# Mutational analysis of an antibody Fv against a GIY-YIG nuclease family protein

The target was a GIY-YIG nuclease family protein from unclassified Spirochaetota.

Target sequence: MDKRKELKELYKNTRTEMGVFIIKSSTARKCLVEATGNLKSAINSARFQLDFECYPNRQLQECWKRDGASAYTIEVLEKLAYDEDGSKTDYSEELNILKMLVCEQLAKDGMEFFER

Starting Fv, numbered sequentially along each chain: VH: DVQLQESGPSLVKPSQTLSLTCSVTGDSSSSTLWSWIRKFPGNRLEYMGYVFQSGLKDYNPSLKSRISITRDTSKNQYYLDLNSVTTEDTATYYCANYLMKYWGQGTLVTVSA VL: DIVLTQSPATLSVTPGNSVSLSCRASQSVGKILHWYQQKSHESPRLLIKFASKLVSGIPSRFSGSGSGTDFTLSINSVETEDFGMYFCQQGMSTPLTFGGGTKLEIK

A model of the two together, with the target as the first chain:
């Protein structure tokens, strides 16, 4: 019996998914990309805030209101794997680099970004 | 617990296409960025490109239209195709993950008539 | 492309002594610079990420410092297992680039 292995498996199964999500216009080549330690929570919060006109990005909020929610998609773009070291809890630097790489490639593909 | 293994031919003739596969095993289901790097004789490392799980790709401009990196999402396999090779493409080829913490063993590919 | 220049090209050291390896970037990479070790017939091994963060499992005699354009990898009390090639790599902008390497060899 390996209790240590059982505890590691439980920990892995209860961790949030972290990574990068995208809010993208269907009618324009324009998006917002955000990194987060909790993809499900951040996507749900973004939908709520945009629908209730309290999203922090003013340009996106104005366009969302003007165009309607059906003109946009909000989805996971990239996930980030956890390190083998279970004691590591701060992935903000890794998440920020993933966001930068994703944004750089989206820009090379002709995507524009919502700004303040 | 992530293991990467490159596979493909060790000898390729000039003007042909070099095709390699990176097979990933272990707990990598949430990692989405995989890259190809090569090491030339003389110890120079060159980033070749990467592919995101979403299908987004980045290629080193020095390889331009010669390179294609693709992914089979169902097999956890990542592919490198390099067209129109010359002897200058002789190198050890590696696949690696995000932040290049996990590397494959590398496979030497010689381009020779 | 961001060019990384490593110096010296070769560094000879007697085991037990300490050394510092330099990496200079042609433009700022912030702290997004990583250090790798590659021994003969082995794959590169990540030592330091984000200029100064020691990777789990790497001996504490390794350390990194710097930001912007000037970076240093330090090895306190070099051991015989430390000989090999050392590369810096920037992750700030694509294409990702490596330095030319520093060979650490026994004096």
């Amino acid at each position: 019996m390996d209790k240590r292995k059982e505890l590691k498996e439980l920990y892995k199964n209860t961790r949030t998914e972290m990574g990068v999500f995208i809010i993208k216009s269907s009618t324009a080549r324009k998006c917002l990309v955000e990194a987060t330690g909790n993809l499900k929570s951040a996507i749900n919060s973004a939908r709520f805030q945009l629908d209730f006109e309290c999203y922090p990005n003013r340009q996106l909020q104005e366009c969302w209101k003007r165009d309607g929610a059906s003109a946009y998609t909000i989805e996971v773009l990239e996930k980030l794997a956890y390190d083998e070291d279970g004691s590591k809890t701060d992935y903000s630097e890794e998440l920020n680099i993933l966001k930068m790489l994703v944004c750089e490639q989206l820009a090379k593909d002709g995507m524009e970004f919502f700004e303040r | 617990d992530v293991q990467l293994q490159e596979s493909g031919p060790s000898l390729v003739k000039p003007s042909q296409t070099l095709s390699l596969t990176c097979s990933v095993t272990g707990d990598s289901s949430s990692s989405t960025l995989w890259s190809w790097i090569r090491k030339f004789p003389g110890n120079r490392l060159e980033y070749m490109g990467y592919v995101f799980q979403s299908g987004l790709k980045d290629y080193n401009p020095s390889l331009k239209s010669r390179i294609s990196i693709t992914r089979d999402t169902s097999k956890n396999q990542y592919y490198l195709d390099l067209n129109s090779v010359t002897t200058e493409d002789t190198a050890t080829y590696y696949c690696a993950n995000y932040l290049m913490k996990y590397w494959g063993q590398g496979t030497l590919v010689t381009v020779s008539a | 492309d961001i060019v990384l220049t490593q110096s010296p090209a070769t560094l000879s050291v007697t085991p037990g002594n300490s050394v510092s390896l330099s990496c200079r970037a042609s433009q700022s990479v912030g702290k997004i610079l990583h250090w790798y070790q590659q021994k003969s017939h082995e794959s590169p091994r990540l030592l330091i990420k984000f200029a100064s963060k020691l990777v789990s499992g790497i001996p504490s005699r390794f350390s990194g410092s710097g930001s912007g354009t000037d970076f240093t990898l330090s090895i306190n009390s070099v051991e015989t297992e430390d000989f090999g090639m050392y590369f810096c790599q920037q992750g700030m902008s694509t294409p990702l680039t490596f330095g030319g390497g520093t060979k650490l060899e026994i004096k």

All structures and binding effects described here were computed, and none was measured.

## 1. Heavy T32V/Y102F

Heavy Thr32 in CDR-H1 rested against target Lys79 and hydrogen-bonded to its backbone, while heavy Tyr102 in CDR-H3 grazed target Asp83 and Glu84. The variant ranked lower, so the starting Fv remained the template for further mutation. No reliable binding mode emerged. Both mutations removed a hydroxyl, and losing the threonine's hydrogen bond may have contributed.

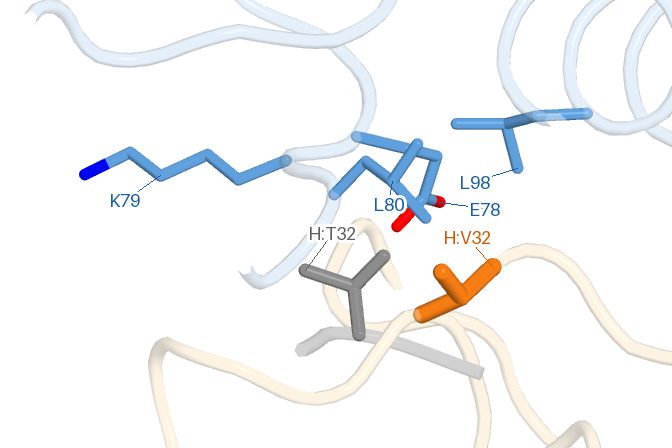
Heavy T32V beside target Glu78 and Lys79, with the old side chain gray, the new one orange and target residues blue. Dashes in these pictures mark polar contacts in a single prediction; the discussion ignores those that don't recur across predictions.

## 2. Heavy F52L/Y98L

Heavy Phe52 in CDR-H2 lay against target Glu78, Leu98, Leu101 and Val102. Heavy Tyr98 in CDR-H3 contacted target Leu80, Glu94, Ile97 and Leu98, with hydrogen bonds to the helix backbone. The pair was expected to enhance affinity and became the template.

Heavy Leu52 kept only target Glu78, and heavy Leu98 just reached target Ile97 and Leu101. These sparser contacts did not explain the gain, although smaller side chains may have let neighboring loops settle more comfortably.

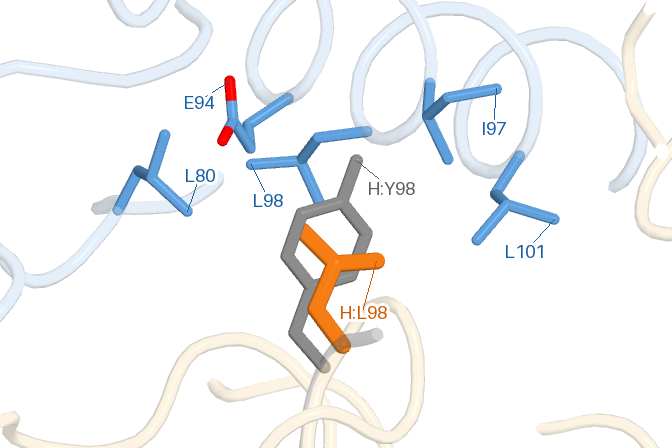
Heavy Y98L among target Leu80, Glu94, Ile97, Leu98 and Leu101.

## 3. Heavy S29L/L56P

Heavy Ser29 in CDR-H1 brushed target Ala81, and heavy Leu56 in CDR-H2 lightly touched target Val102, Gln105 and Asp109. This variant ranked below the template and was dropped. Both new residues made only marginal contact, though heavy Ser54 gained a hydrogen bond to the target Leu77 backbone. Proline may have constrained CDR-H2 unfavorably, but its effect was not isolated.

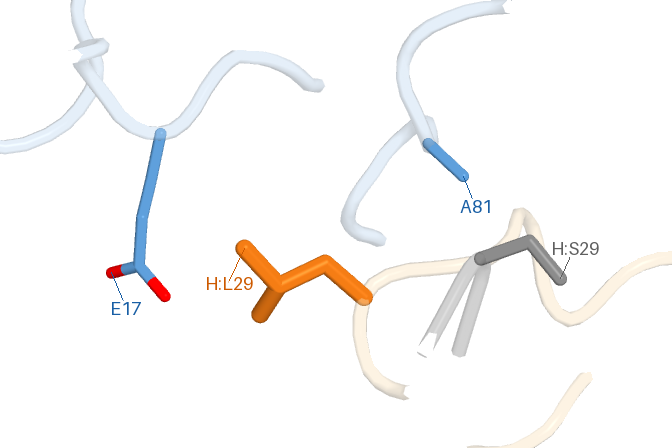
Heavy S29L near target Glu17 and Ala81.

## 4. Heavy S54K/Y102F

Heavy Ser54 in CDR-H2 hydrogen-bonded to target Glu78 through both backbone and side chain, while heavy Tyr102 skimmed target Glu84. The mutations were expected to hurt and were not kept. Heavy Lys54 retained the backbone bond and leaned on target Leu77, while heavy Phe102 had no consistent partner. Losing serine's side-chain bond was a plausible cost.

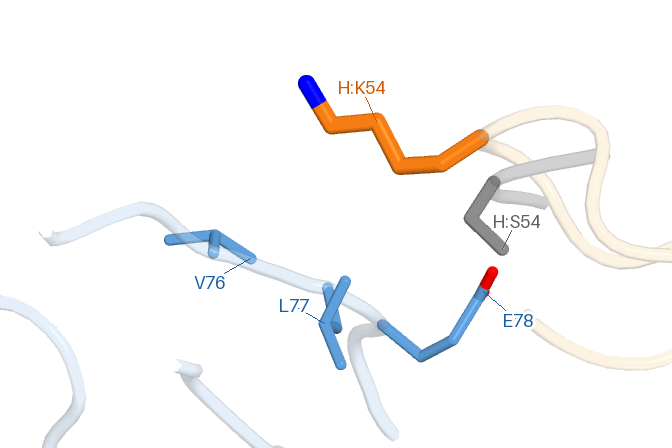
Heavy S54K with target Val76, Leu77 and Glu78.

## 5. Heavy S31E

Heavy Ser31 in CDR-H1 had no persistent contact with the target. Glutamate ranked about level with it, leaving the template unchanged. Heavy Glu31 packed against target Lys79 and Ala81, and heavy Leu56 reached target Leu106. However, the new carboxylate lay near target Glu17, so repulsion may have offset the added packing.

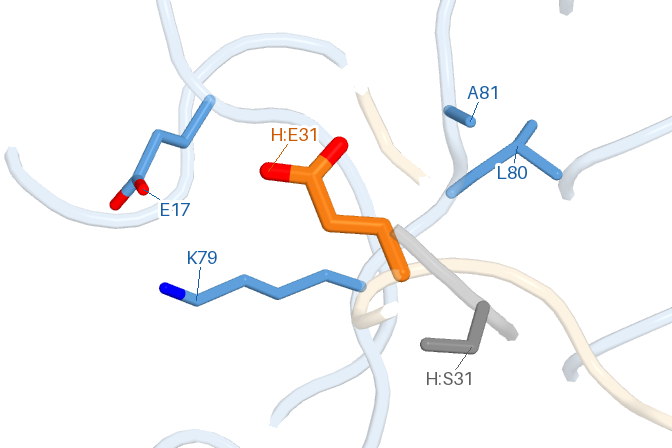
Heavy S31E among target Glu17, Lys79 and Ala81.

## 6. Heavy S54N

Heavy Ser54, with its backbone and hydroxyl bonded to target Glu78, was now mutated alone. Asparagine was expected to reduce affinity, and serine stayed. The side-chain bond disappeared, as did the packing of heavy Leu99 against target Ile97. New contacts, including heavy Asn54 with target Leu77 and a salt bridge from light Lys49 to target Asp83, apparently could not replace serine's fit.

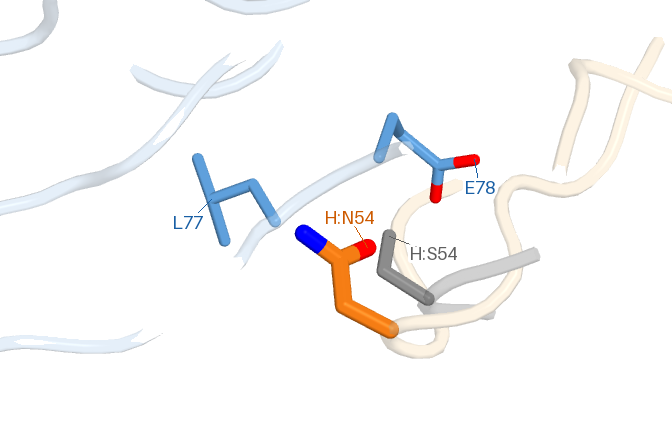
Heavy S54N beside target Leu77 and Glu78.

## 7. Light M92F

Light Met92 in CDR-L3 made glancing contact with target Met100. The mutation was expected to make little difference and was not adopted. Light Phe92 touched the same residue just as lightly, suggesting that this position offered a ring little extra surface to bury.

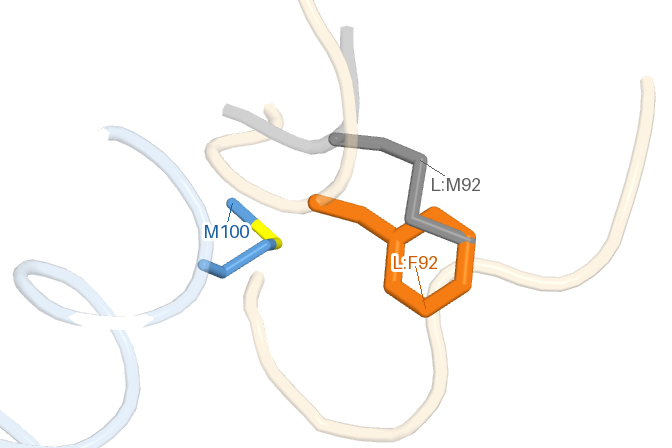
Light M92F next to target Met100.

## 8. Heavy S54T

This mutation added a methyl group to heavy Ser54, the hydrogen-bond partner of target Glu78. The variant ranked lower and was set aside. It could not be placed on the target with confidence, leaving its contacts unknown. Threonine retained a hydroxyl, so its branching may have crowded the loop or misdirected that group.

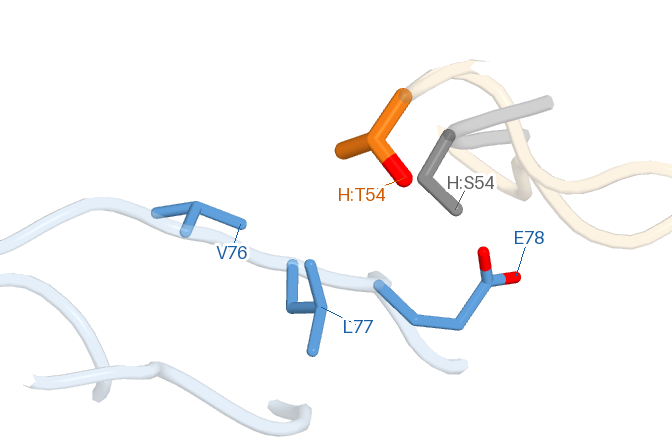
Heavy S54T near target Val76, Leu77 and Glu78.

## 9. Heavy K101Y

Heavy Lys101 in CDR-H3, originally salt-bridged to target Asp83, only grazed it in the template. Tyrosine was expected to help and was carried forward. Heavy Tyr101 merely brushed target Ile97, but heavy Thr32 and Leu56 gained packing against target Leu98 and Val102, respectively, and heavy Gln53 bonded to the target Lys79 backbone. The benefit was probably indirect, arising from how the heavy loops sat.

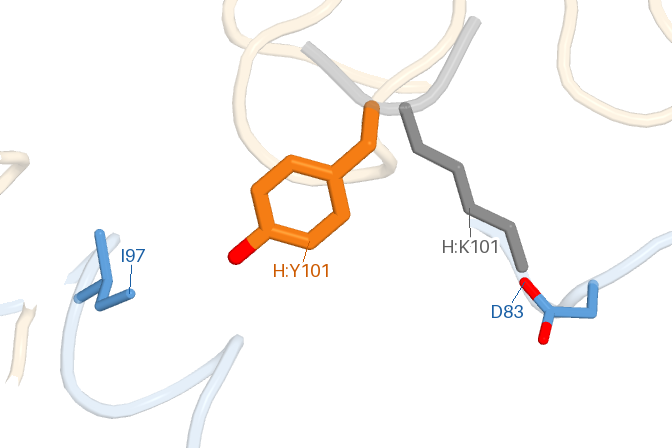
Heavy K101Y with target Asp83 and Ile97.

## 10. Heavy D58L / light K53T

Heavy Asp58 in CDR-H2 formed a salt bridge with target Lys108, and both packed against and hydrogen-bonded to target Gln105. Light Lys53 in CDR-L2 lay against target Glu93 in another salt bridge. The variant ranked far lower and was discarded.

Heavy Leu58 still contacted both partners, without the polar bonds, and light Thr53 lost steady contact. Heavy Thr32 and Tyr50 also lost hydrogen bonds. Removing complementary charges from both chains probably drove the decline, though their shares were unresolved.

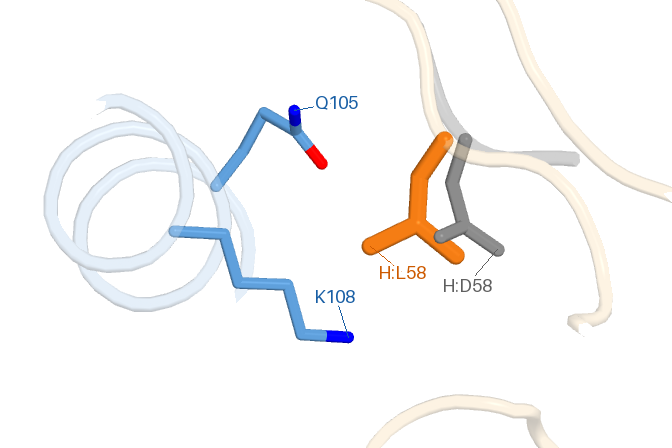
Heavy D58L beside target Gln105 and Lys108.

## 11. Heavy Q53V / light T94N

Heavy Gln53 in CDR-H2 hydrogen-bonded to target Glu78 and the Lys79 backbone. Light Thr94 in CDR-L3 rested on target Glu104 and bonded to both Glu104 and Lys108. Together, the mutations were expected to reduce affinity sharply, and neither was kept. No dependable model of the complex resulted. Valine lacked a polar side chain and asparagine had a different reach from threonine, so either site could have been disrupted.

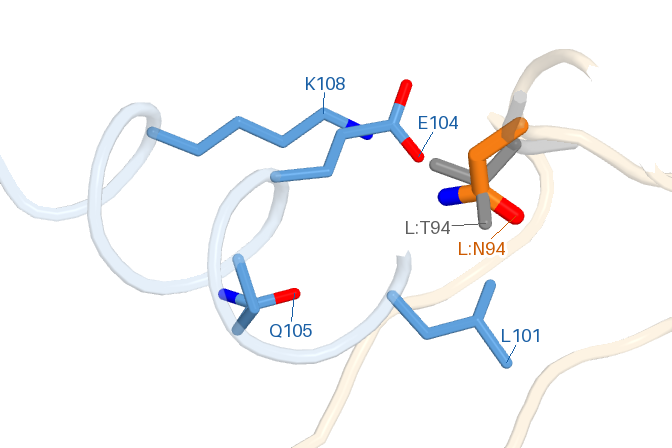
Light T94N among target Leu101, Glu104, Gln105 and Lys108.

## 12. Heavy S54G/D58F

Heavy Ser54 engaged target Leu77 and Glu78, while heavy Asp58 held target Gln105 and Lys108. This combination ranked far below the template, which was retained. Heavy Gly54 kept only its backbone bond, and heavy Phe58 scarcely reached the aspartate's partners. Heavy Thr32, Tyr50 and Gln53 lost hydrogen bonds too, suggesting that a wider polar network had loosened.

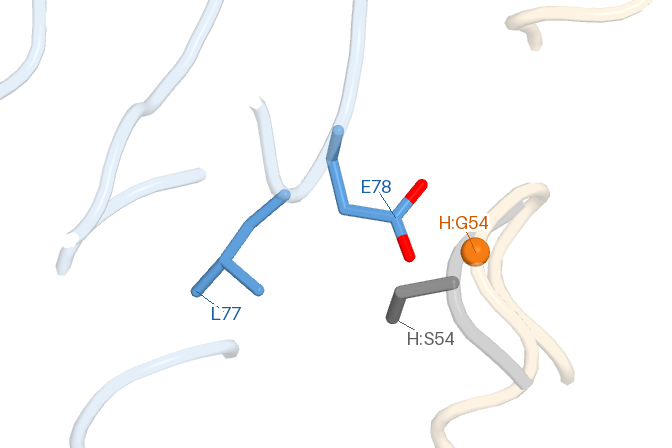
Heavy S54G next to target Leu77 and Glu78.

## 13. Heavy D27S / light I32T

Heavy Asp27 in CDR-H1 formed a salt bridge with target Lys12 and contacted target Glu84. Light Ile32 in CDR-L1 covered target Ile97 and Met100. Predicted affinity was essentially unchanged, and the template stood. Heavy Ser27 gave up the salt bridge but added a side-chain hydrogen bond to target Glu84, while light Thr32 had no stable contact. Either the lost interactions were dispensable or the new bond compensated.

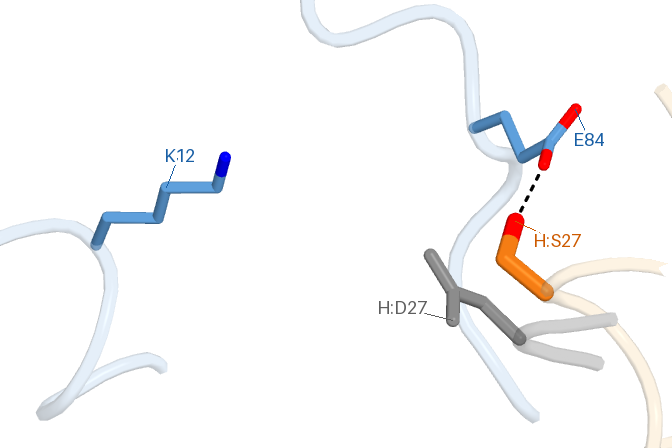
Heavy D27S with target Lys12 and Glu84.

## 14. Heavy S31Y/Y50T

Heavy Ser31 skimmed target Lys79, Leu80 and Ala81, and heavy Tyr50 in CDR-H2 packed against and hydrogen-bonded to target Gln105. The pair was expected to hurt substantially and was rejected. Heavy Tyr31 lay on target Lys79, but heavy Thr50 made no lasting contact, and light Ile32 and Met92 lost their packing against target Met100. Shortening heavy Tyr50 may have left a gap, although the added bulk in CDR-H1 could also have contributed.

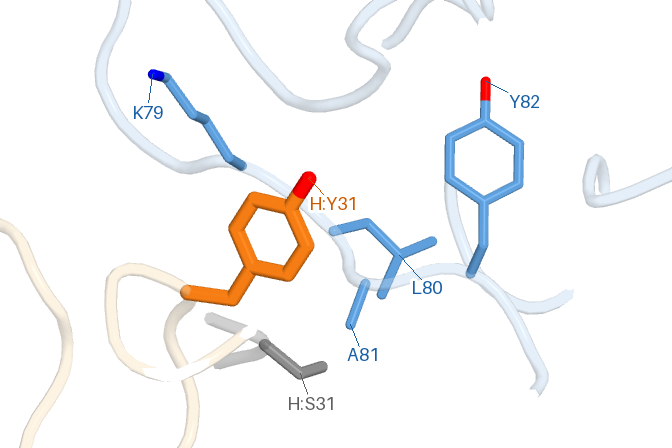
Heavy S31Y near target Lys79, Leu80, Ala81 and Tyr82.

## 15. Heavy Q53R/Y102E

Heavy Gln53 bonded to target Glu78 and the Lys79 backbone, while heavy Tyr102 just reached target Asp83. The variant ranked lower and was not retained. Heavy Arg53 lost the bond to target Lys79 and lay against that like-charged residue, and heavy Glu102 found no regular partner. Repulsion was plausible for the arginine, and perhaps also for a glutamate near the target's acidic loop.

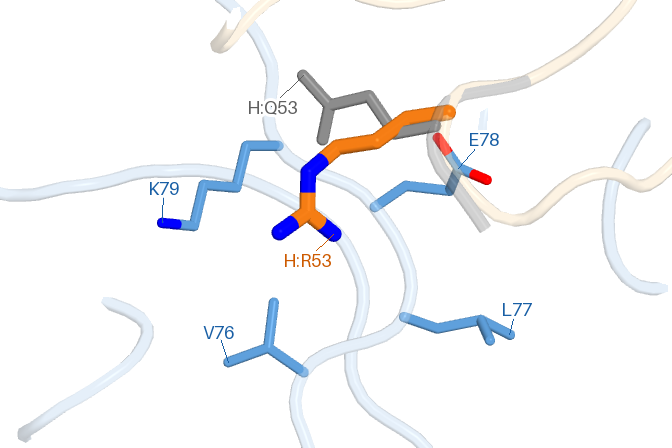
Heavy Q53R beside target Glu78 and Lys79.

## 16. Heavy Q53H / light L96F

Heavy Gln53 held the same bonds to target Glu78 and Lys79, whereas light Leu96 in CDR-L3 lacked consistent target contact. The mutations were expected to enhance affinity, and both were kept. Heavy His53 preserved only the backbone bond to target Glu78, while light Phe96 packed against target Leu101. Light Ser56 gained a hydrogen bond to target Asp85, and heavy Asp58 lost its bond to target Gln105. The new hydrophobic contact may have outweighed the losses, but neither mutation was tested alone.

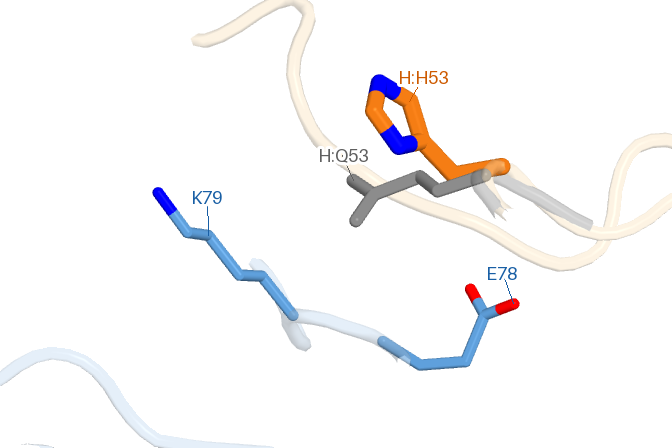
Heavy Q53H with target Glu78 and Lys79.

## Final design and target preferences

Variant 16 was the best overall, carrying heavy F52L/Q53H/Y98L/K101Y and light L96F. It ranked far higher than the starting Fv, and its interface was predicted with moderate confidence.

Final sequence: VH: DVQLQESGPSLVKPSQTLSLTCSVTGDSSSSTLWSWIRKFPGNRLEYMGYVLHSGLKDYNPSLKSRISITRDTSKNQYYLDLNSVTTEDTATYYCANLLMYYWGQGTLVTVSA VL: DIVLTQSPATLSVTPGNSVSLSCRASQSVGKILHWYQQKSHESPRLLIKFASKLVSGIPSRFSGSGSGTDFTLSINSVETEDFGMYFCQQGMSTPFTFGGGTKLEIK

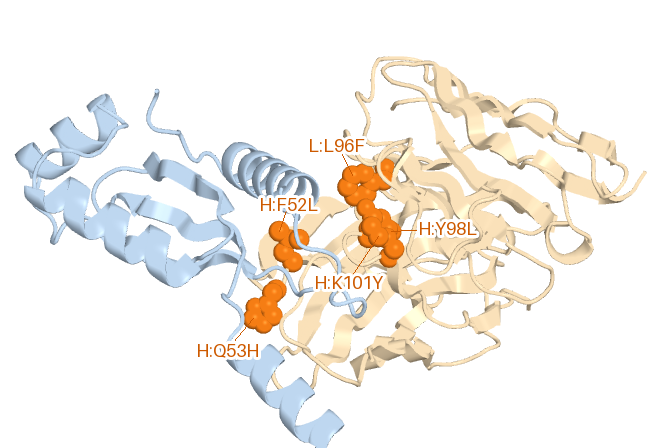
The final complex, with the target pale blue, the Fv pale orange and side chains differing from the start as orange spheres.

The predictions favored hydrophobic cover over target Ile97, Leu98, Leu101 and Val102, supplied by residues including heavy Tyr50, Leu56 and Leu99 and light Phe50 and Phe96. Larger was not always better: leucines at heavy 52 and 98 jointly outranked aromatics. Tyrosine was preferred to lysine at heavy 101, and heavy His53 was favored together with light Phe96.

Around this patch, the predictions favored closely matched polar groups, most clearly a small, unbranched serine at heavy 54 facing target Glu78. Paired mutations also supported keeping an acid at heavy 58 for target Lys108, a base at light 53 for target Glu93, and threonines at heavy 32 and light 94. The changes to avoid were replacing heavy Ser54 and, less certainly, removing those polar partners, shortening heavy Tyr50, or placing proline at heavy 56 or a positive charge beside target Lys79.